Editing a minibinder against Ribonuclease 3

The target was Ribonuclease 3 from unclassified candidate division NC10, possibly a single domain of the protein.

Target sequence: MPQRHLPCAGARIQFPTSRKAGHVERSEPRSDSFDGILAAFQESLAYTFQDPSLLTLALSVLRPPLTPEAAAARQRLEFLGDAAWGLAVAEAVFQIWPQATAGDLTRFRSSWCSTPGLAQIARQIGFPAPEGPGPPLPSEWLLAELPAASSREESKGERPGPSDRVLAELLEAVLGAMVEDGGLDAVRALARRLITQHRIATAPPVDPKSALQMLVQARYGTLPSYRLLGRRGPPHQPIFRVVVRVNGEGIEVQTEAEGSTRQAAEQAAARLALERLNEGAP

Starting binder, a minibinder of 65 residues: MTPEEEIIVLRRMINELYEKRAKLWAMYWQNPDHSPAIIRMIRETNRVIRRLQDRLEEVYDELAQ

Structure prediction before any mutation:
Amino acid sequence: MPQRHLPCAGARIQFPTSRKAGHVERSEPRSDSFDGILAAFQESLAYTFQDPSLLTLALSVLRPPLTPEAAAARQRLEFLGDAAWGLAVAEAVFQIWPQATAGDLTRFRSSWCSTPGLAQIARQIGFPAPEGPGPPLPSEWLLAELPAASSREESKGERPGPSDRVLAELLEAVLGAMVEDGGLDAVRALARRLITQHRIATAPPVDPKSALQMLVQARYGTLPSYRLLGRRGPPHQPIFRVVVRVNGEGIEVQTEAEGSTRQAAEQAAARLALERLNEGAP
Amino acid sequence: MTPEEEIIVLRRMINELYEKRAKLWAMYWQNPDHSPAIIRMIRETNRVIRRLQDRLEEVYDELAQ
């Protein structure tokens, strides 16, 4: 039977790791509800912190005012988590795809370590996000110095929004906290688990275009089609935009992406299409 | 069911459970009582997700042999 103590005190969650205690609440969750929230989140990581203050520090970007010392400490966790994640992903793909070339492995790792990749992973794990579909944290946790949200550019959706960057930083900080708390093994296990969910069955280790072709052919009996939408930038640093289209019975998926070469853009578009087909499957 | 078909089904089930979990979190925060029953449902959903993830890894490992 889990503990029934609510650690939370009102609007601020100031690293409640050391007290079992006091509650100043607004009509308000009991201490066992807050403990339940943290337990549910740790289950999503498949990791239980020995020192819960590391977890609350990692999540503290969502809580102003952040003292300079706490901000620096969290940034150090981000630094550690970035390195640990890169290693964990590299190990997983090296082991899962022994026939993949070093170039293929590098491209997979780059995608999984990019800001958009980390943000997608954080959403899938269920990280708190001010605007995302993941579980919302209590408003007391959302007092962050979030970058000014989108008041300025309406933008095209191609830019990483503040929520992508915030999610990527949160994931890195939590991964760093996991390493500091208990070492690399939990981060390795998490990477392998998540990569396994995106792996194509029985297929040789392949780039996203090849993976998409195999999936679409097996599932719908069709082939993906790619089209160049445009090219921009100076001739020595071009940026290519590409769309991929997948049609099947009752389904139509279309994704766009950019890259420094046409092939890189097509690989990125294919990756997004794989994600959409995985999420939107009937 | 072939292993390839099982993988497709497992991935679909995991994604559906992620969506269920997101809806349960939304219900929790929309309900002023902050019901512990909803937290218990979320934690049960987490446990099912983990079992399916473990099975998915097993199927892939079997195919790699």
């Amino acid at each position: 039977m889990p503990q029934r103590h609510l650690p939370c005190a009102g609007a601020r969650i100031q690293f409640p790791t050391s007290r079992k205690a006091g509650h100043v609440e607004r009509s308000e969750p009991r201490s066992d509800s807050f403990d339940g929230i943290l337990a549910a989140f740790q289950e999503s990581l498949a990791y239980t912190f020995q020192d819960p203050s590391l977890l609350t520090l990692a999540l503290s970007v969502l809580r102003p005012p952040l003292t300079p010392e706490a901000a620096a400490a969290r940034q150090r966790l981000e630094f550690l988590g970035d390195a640990a994640w890169g290693l964990a992903v590299a190990e997983a793909v090296f082991q899962i795809w022994p026939q993949a070339t070093a170039g293929d492995l590098t491209r997979f790792r780059s995608s999984w370590c990019s800001t958009p990749g980390l943000a997608q992973i954080a959403r899938q794990i269920g990280f708190p996000a001010p605007e995302g579909p993941g579980p919302p944290l209590p408003s007391e946790w959302l007092l962050a110095e979030l970058p000014a949200a989108s008041s300025r550019e309406e933008s095209k959706g191609e830019r990483p929004g503040p929520s992508d960057r915030v999610l990527a930083e949160l994931l890195e900080a939590v991964l760093g906290a996991m390493v500091e708390d208990g070492g690399l093994d939990a981060v390795r296990a998490l990477a392998r688990r998540l990569i396994t969910q995106h792996r194509i069955a029985t297929a040789p280790p392949v780039d996203p275009k090849s993976a998409l072709q195999m999936l679409v052919q097996a599932r719908y009996g069709t082939l993906p089609s790619y089209r160049l939408l445009g090219r921009r930038g100076p001739p020595h640093q071009p940026i290519f935009r590409v769309v991929v289209r997948v049609n099947g019975e009752g389904i139509e998926v279309q994704t766009e992406a950019e890259g420094s070469t046409r092939q890189a853009a097509e690989q990125a578009a294919a990756r997004l299409a794989l994600e959409r087909l995985n999420e939107g499957a009937p | 069911m072939t292993p390839e078909e099982e993988i497709i089904v497992l991935r679909r089930m995991i994604n559906e459970l992620y969506e269920k979990r997101a809806k349960l979190w939304a219900m929790y925060w929309q309900n002023p009582d902050h019901s512990p029953a909803i937290i218990r449902m979320i934690r049960e959903t987490n446990r099912v997700i983990r079992r399916l993830q473990d099975r998915l890894e097993e199927v892939y490992d079997e195919l790699a042999q």

All structures and binding outcomes described here were computed rather than measured.

1. The first variant changed Tyr28 to Glu in the binder's first helix and Pro36 to Leu in its second. Its predicted binding was impaired relative to the starting design, which remained the parent. Tyr28 had rested against target Ile37, whereas glutamate only grazed Ile37 and Pro136. Leu36 did reach target Asp32 and Ser33, but the binder moved and its Leu56 lost touch with target Thr196. Replacing an aromatic ring with a charge beside a hydrophobic residue could explain the decline, though the two edits were not separated.

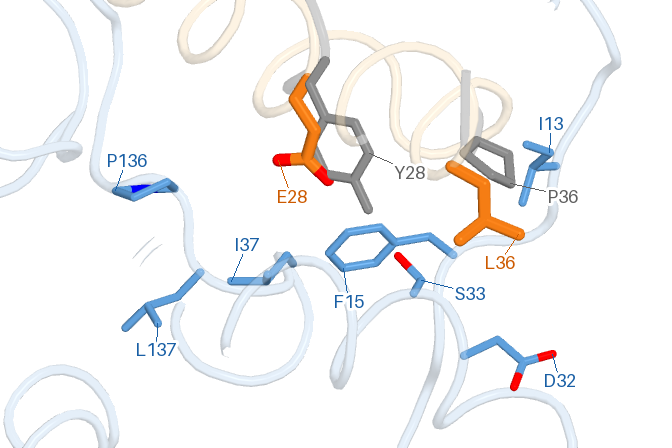
Tyr28 to Glu and Pro36 to Leu near target Asp32, Ser33, Ile37 and Pro136, with the old binder overlaid on the new pose, old side chains in gray, new ones in orange and target residues in blue. Each close-up shows one of several predicted models, with close polar atoms joined by dashes; the text follows the consensus of the predictions, so the two can differ.

2. Here Tyr60 to Gln, late in the second helix, lowered predicted binding. The tyrosine had lain against target Thr196 and Arg199 and hydrogen-bonded to the Arg199 backbone. Glutamine kept only the Thr196 contact, and the binder shifted. The shorter side chain apparently could not supply both the ring's broad surface and the reach of its hydroxyl.

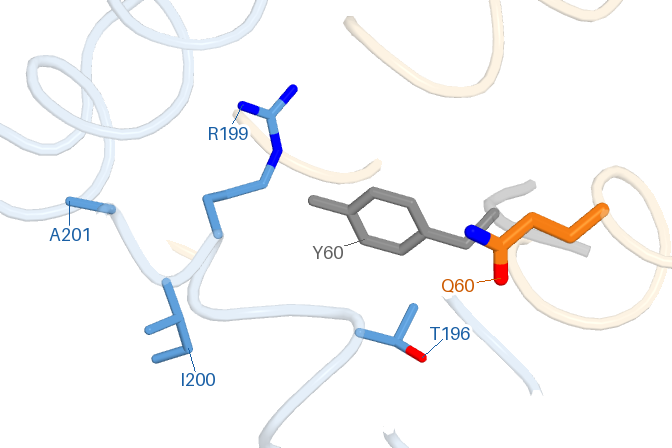
Tyr60 to Gln beside target Thr196 and Arg199.

3. In the next variant, Ile7 to Met and Arg21 to Tyr, both in the first helix, were predicted to weaken binding greatly. Ile7 had no consistent partner, but Arg21 had hydrogen-bonded to target Ser44 and to the backbone of Gln124 and Ile125. An arginine can donate to several oxygens at once, which a tyrosine hydroxyl cannot match. That loss was the likelier cause, although the variant could not be placed reliably on the target, so its contacts were unknown.

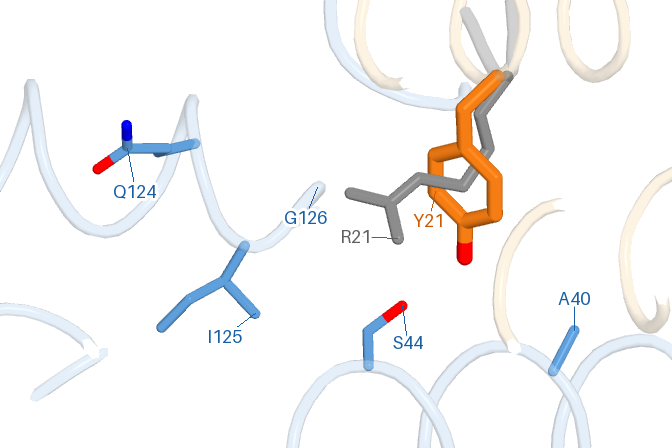
Arg21 to Tyr, superimposed on the parent's pose, near target Ser44, Gln124 and Ile125.

4. With Tyr60 to Glu, modelled binding was impaired. The glutamate held no lasting contact, even though the positively charged target Arg199 had been the tyrosine's neighbor. The first helix also resettled: binder Trp25 traded target Ile37 for Phe41 and Gly126, and Arg21 lost its hydrogen bond to Ile125. Together with the glutamine result, this suggested that position 60 benefited from tyrosine's size and shape.

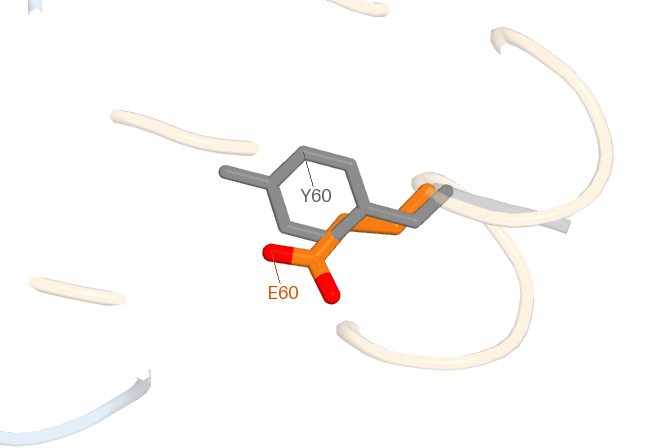
Tyr60 to Glu, with the old binder overlaid on the new pose and no target residue near enough to be drawn.

5. Here Tyr18 to Ile and Trp29 to Tyr, both in the first helix, kept predicted binding about steady, and the parent was retained. Isoleucine could not reproduce Tyr18's hydrogen bond to target Gln197 and only brushed Gln124. Tyr29 gave up the tryptophan's contact with target Ile37, but stayed against Pro136 and hydrogen-bonded to its backbone. Binder Gln53 also found a hydrogen bond to Gln197, so gains and losses may have cancelled.

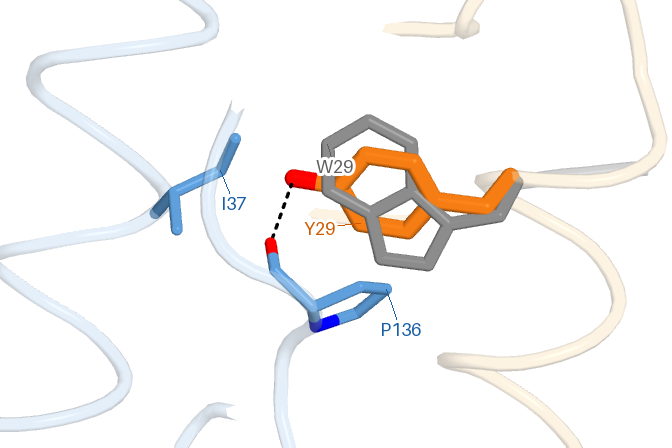
Trp29 to Tyr near target Ile37 and Pro136, with the old binder overlaid on the new pose.

6. Arg11 to Met, in the first helix, was predicted to weaken binding. Arginine had donated a hydrogen bond to the backbone of target Gln197. Methionine, whose side chain has no donor, leaned on target Ile200 instead. As the binder moved, its Leu56 left Thr196 and Gln197, and its Arg21 let go of Ile125. The new hydrophobic contact evidently did not make up for these losses.

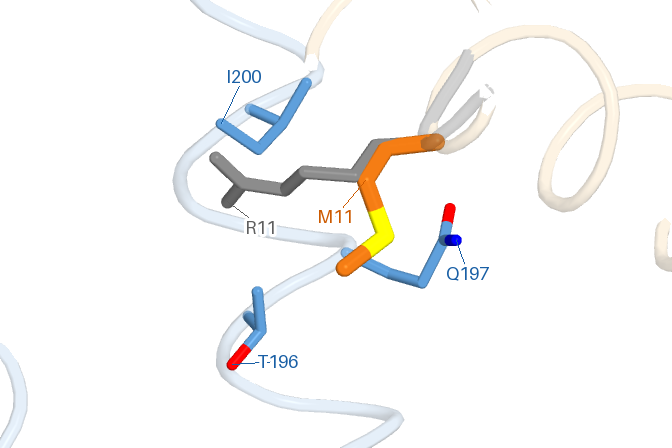
Arg11 to Met near target Thr196, Gln197 and Ile200, with the old binder overlaid on the new pose.

7. For the variant carrying Arg21 to Met and Tyr28 to Asp, predicted binding was severely impaired. No dependable model of the complex emerged. Methionine could not donate Arg21's hydrogen bonds to target Ser44, Gln124 and Ile125, and aspartate put a short, charged group where a ring had covered target Ile37. Both variants lacking Arg21 had now fared very poorly, which pointed to that arginine, but each carried another edit as well.

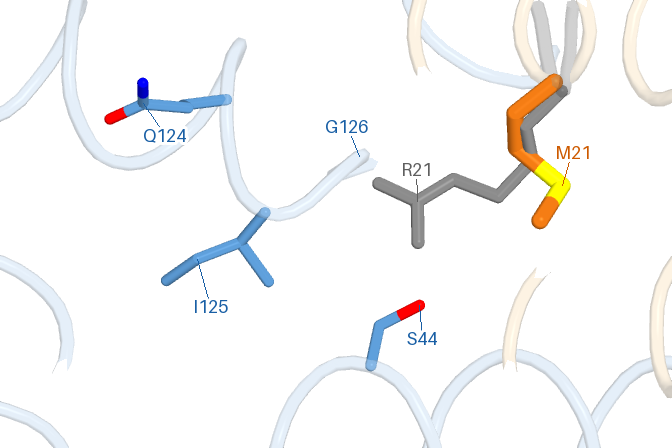
Arg21 to Met, superimposed on the parent's pose, near target Ser44, Gln124 and Ile125.

8. Here Pro32 to Gly, in the binder's connecting loop, and Leu56 to Gln, in its second helix, lowered computed binding. Position 32 had no regular partner before or after. Leu56 had nestled against target Thr196 and Gln197, which glutamine hardly reached in the shifted complex. A polar amide probably suited that spot less well than leucine's hydrocarbon, though glycine may also have loosened the loop.

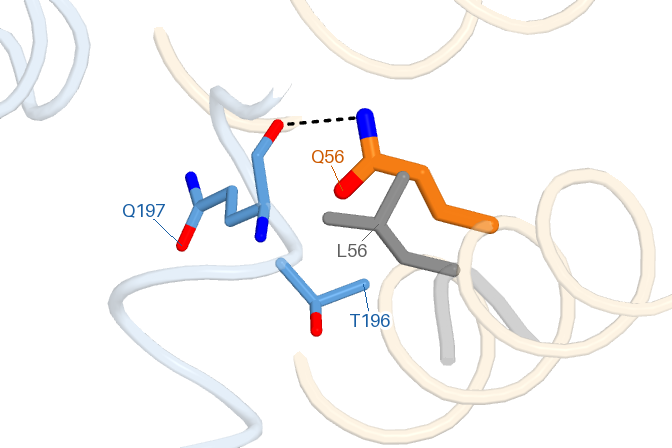
Leu56 to Gln beside target Thr196 and Gln197.

9. Glu4 to Thr and Tyr18 to His, both in the first helix, were predicted to leave binding essentially unchanged, so neither was carried forward. Threonine lost only a glancing contact with target Thr202. Although the binder moved, histidine did both of Tyr18's jobs, lying against target Gln124 and hydrogen-bonding to Gln197. One polar ring seemed able to stand in for another.

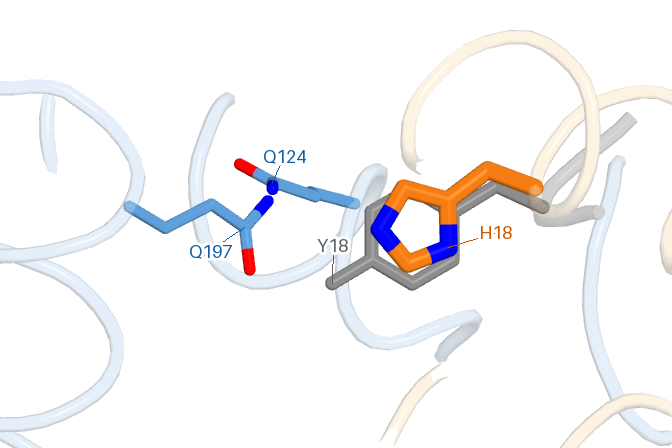
Tyr18 to His with target Gln124 and Gln197.

10. The His34 to Trp variant, edited in the connecting loop, was impaired in predicted binding. Histidine had sat against target Pro29, while tryptophan found no stable partner and the binder changed position. Tryptophan often stacks well on proline, but here the larger ring may not have fitted the geometry that the loop allowed.

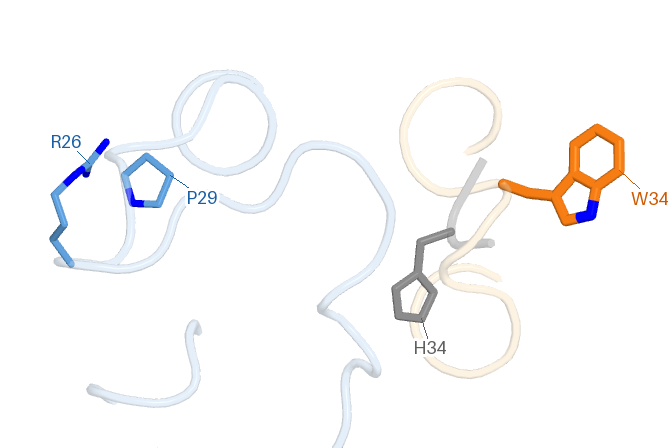
His34 to Trp near target Arg26 and Pro29.

11. Here Leu56 to Phe and Glu57 to Lys, neighbors in the second helix, lowered modelled binding. Phenylalanine kept target Thr196 and Gln197 and added Ile200, whereas lysine lost the glutamate's contact with Thr196. The contacts alone did not explain the decline. Lysine may have been unwelcome on a target helix bearing Arg192 and Arg193, or the bulkier ring may have nudged the binder into a poorer fit.

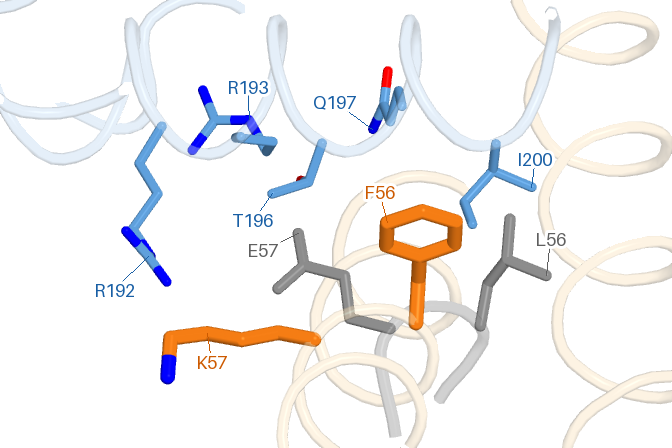
Leu56 to Phe and Glu57 to Lys with target Arg192, Arg193, Thr196, Gln197 and Ile200.

12. Gln53 to Met, in the second helix, was predicted to weaken binding. On paper it looked favorable: methionine kept the contact with target Arg193 and added Gln197, and binder Arg50 moved away from the like charge of Arg193. These changes did not account for the outcome. Possibly this polar surface preferred an amide, which could hydrogen-bond to Gln197 as it had in the fifth variant.

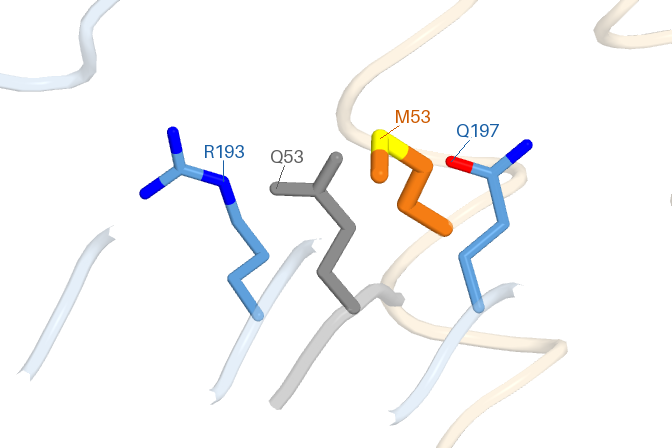
Gln53 to Met beside target Arg193 and Gln197.

13. With Ile39 to Ala and Leu56 to Thr, predicted binding was heavily impaired. Ile39 had covered target Gly36 near one end of the binder's second helix, and Leu56 had met target Thr196 and Gln197 near the other. The variant could not be positioned with any certainty. Shrinking both hydrophobic side chains may have removed support at both ends, but the share of each edit was unknown.

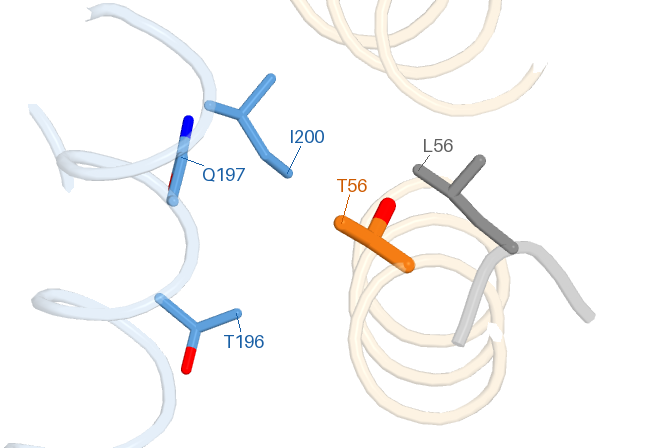
Leu56 to Thr near target Thr196, Gln197 and Ile200.

14. Here Arg11 to Gln raised predicted binding, and this variant became the parent. Unlike methionine, glutamine preserved the hydrogen bond to the backbone of target Gln197, using a shorter, uncharged side chain. The binder settled differently: its Glu4 met target Met214, its Ile7 met Ile200, and its Gln53 hydrogen-bonded to Gln197. A compact donor may have let the first helix approach this arginine-rich region more comfortably.

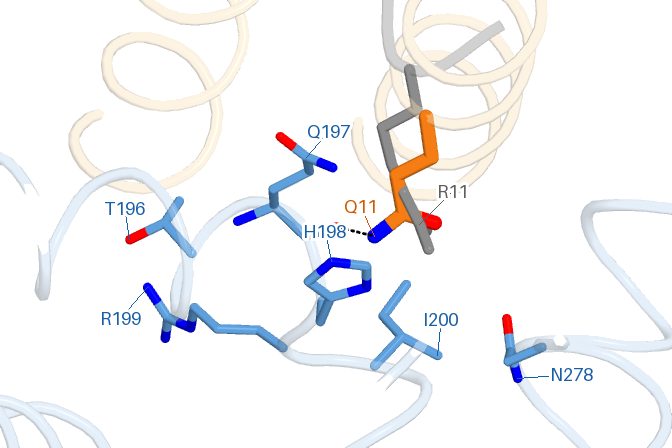
Arg11 to Gln with target residues Thr196 through Ile200 and Asn278.

15. On that new parent, Ile7 to Ala and Ala22 to Arg, both in the first helix, were predicted to strengthen binding, and both were kept. Locally, each edit gave something up: Ala7 only skimmed target Ile200, and Arg22 lost the alanine's contact with target Pro133. The wider interface rearranged, however. Binder Trp25 left target Gly134, Pro135 and Pro136, while binder Trp29 gained Pro128, His34 gained Trp141 and Ile39 gained Ile37. The benefit may have come from this reseating, and could not be assigned to either edit alone.

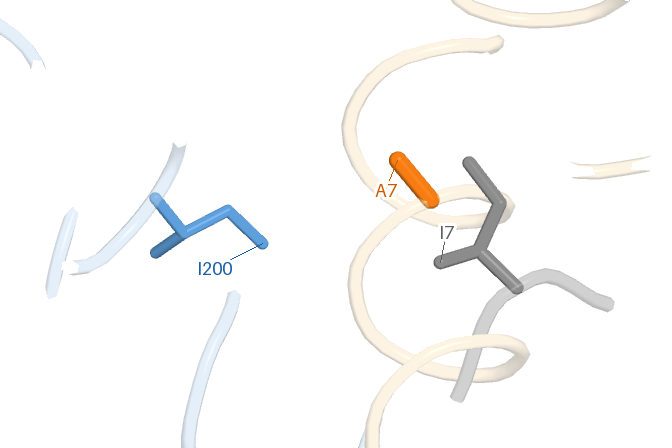
Ile7 to Ala beside target Ile200.

The best design overall was this last variant, which carried Ile7 to Ala, Arg11 to Gln and Ala22 to Arg. It was predicted to bind far better than the starting design, and its interface was modelled with confidence.

Final sequence: MTPEEEAIVLQRMINELYEKRRKLWAMYWQNPDHSPAIIRMIRETNRVIRRLQDRLEEVYDELAQ

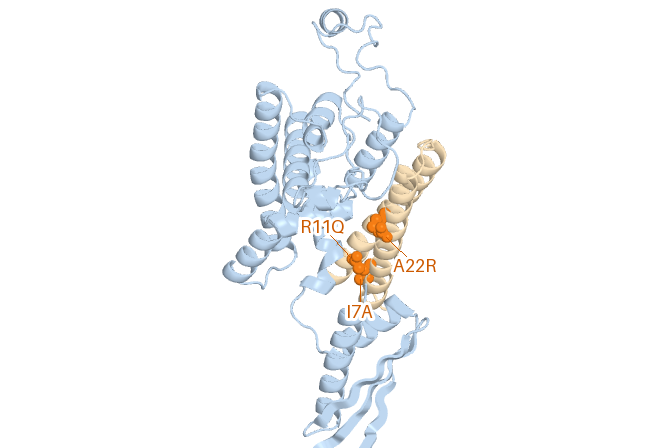
The whole final complex, with the target in pale blue, the binder in pale orange and the side chains that differ from the start as orange spheres.

So what did this target want from a binder? The predictions favored hydrogen bonds around target Gln197, with hydrophobic packing alongside. Glutamine served better than arginine or methionine at binder position 11, and better than methionine at 53. Tyr18 also bonded to Gln197, though variants with histidine or isoleucine there held level. Next door, the models favored leucine at 56 and tyrosine at 60 over target Thr196, with binder Ile8 lying against target Ile200, Met214 and Ala218.

Farther along, the predictions favored keeping Arg21 as a donor to the backbone of target Gln124 and Ile125. Binder Trp25, Tyr28, Trp29 and Ile39 surrounded target Ile37 with aromatic and aliphatic surface, and histidine did better than tryptophan at 34. Binder Arg43 formed a salt bridge with target Glu43, and binder Asn46 hydrogen-bonded to it, though neither was tested by an edit.

The clearest things to avoid, by these predictions, were glutamine or glutamate at 60, methionine at 11 or 53, and tryptophan at 34. Paired edits also cautioned, less firmly, against removing Arg21, placing an acid at 28, shrinking Ile39, making 56 polar, or combining a bulkier 56 with a positive charge at 57.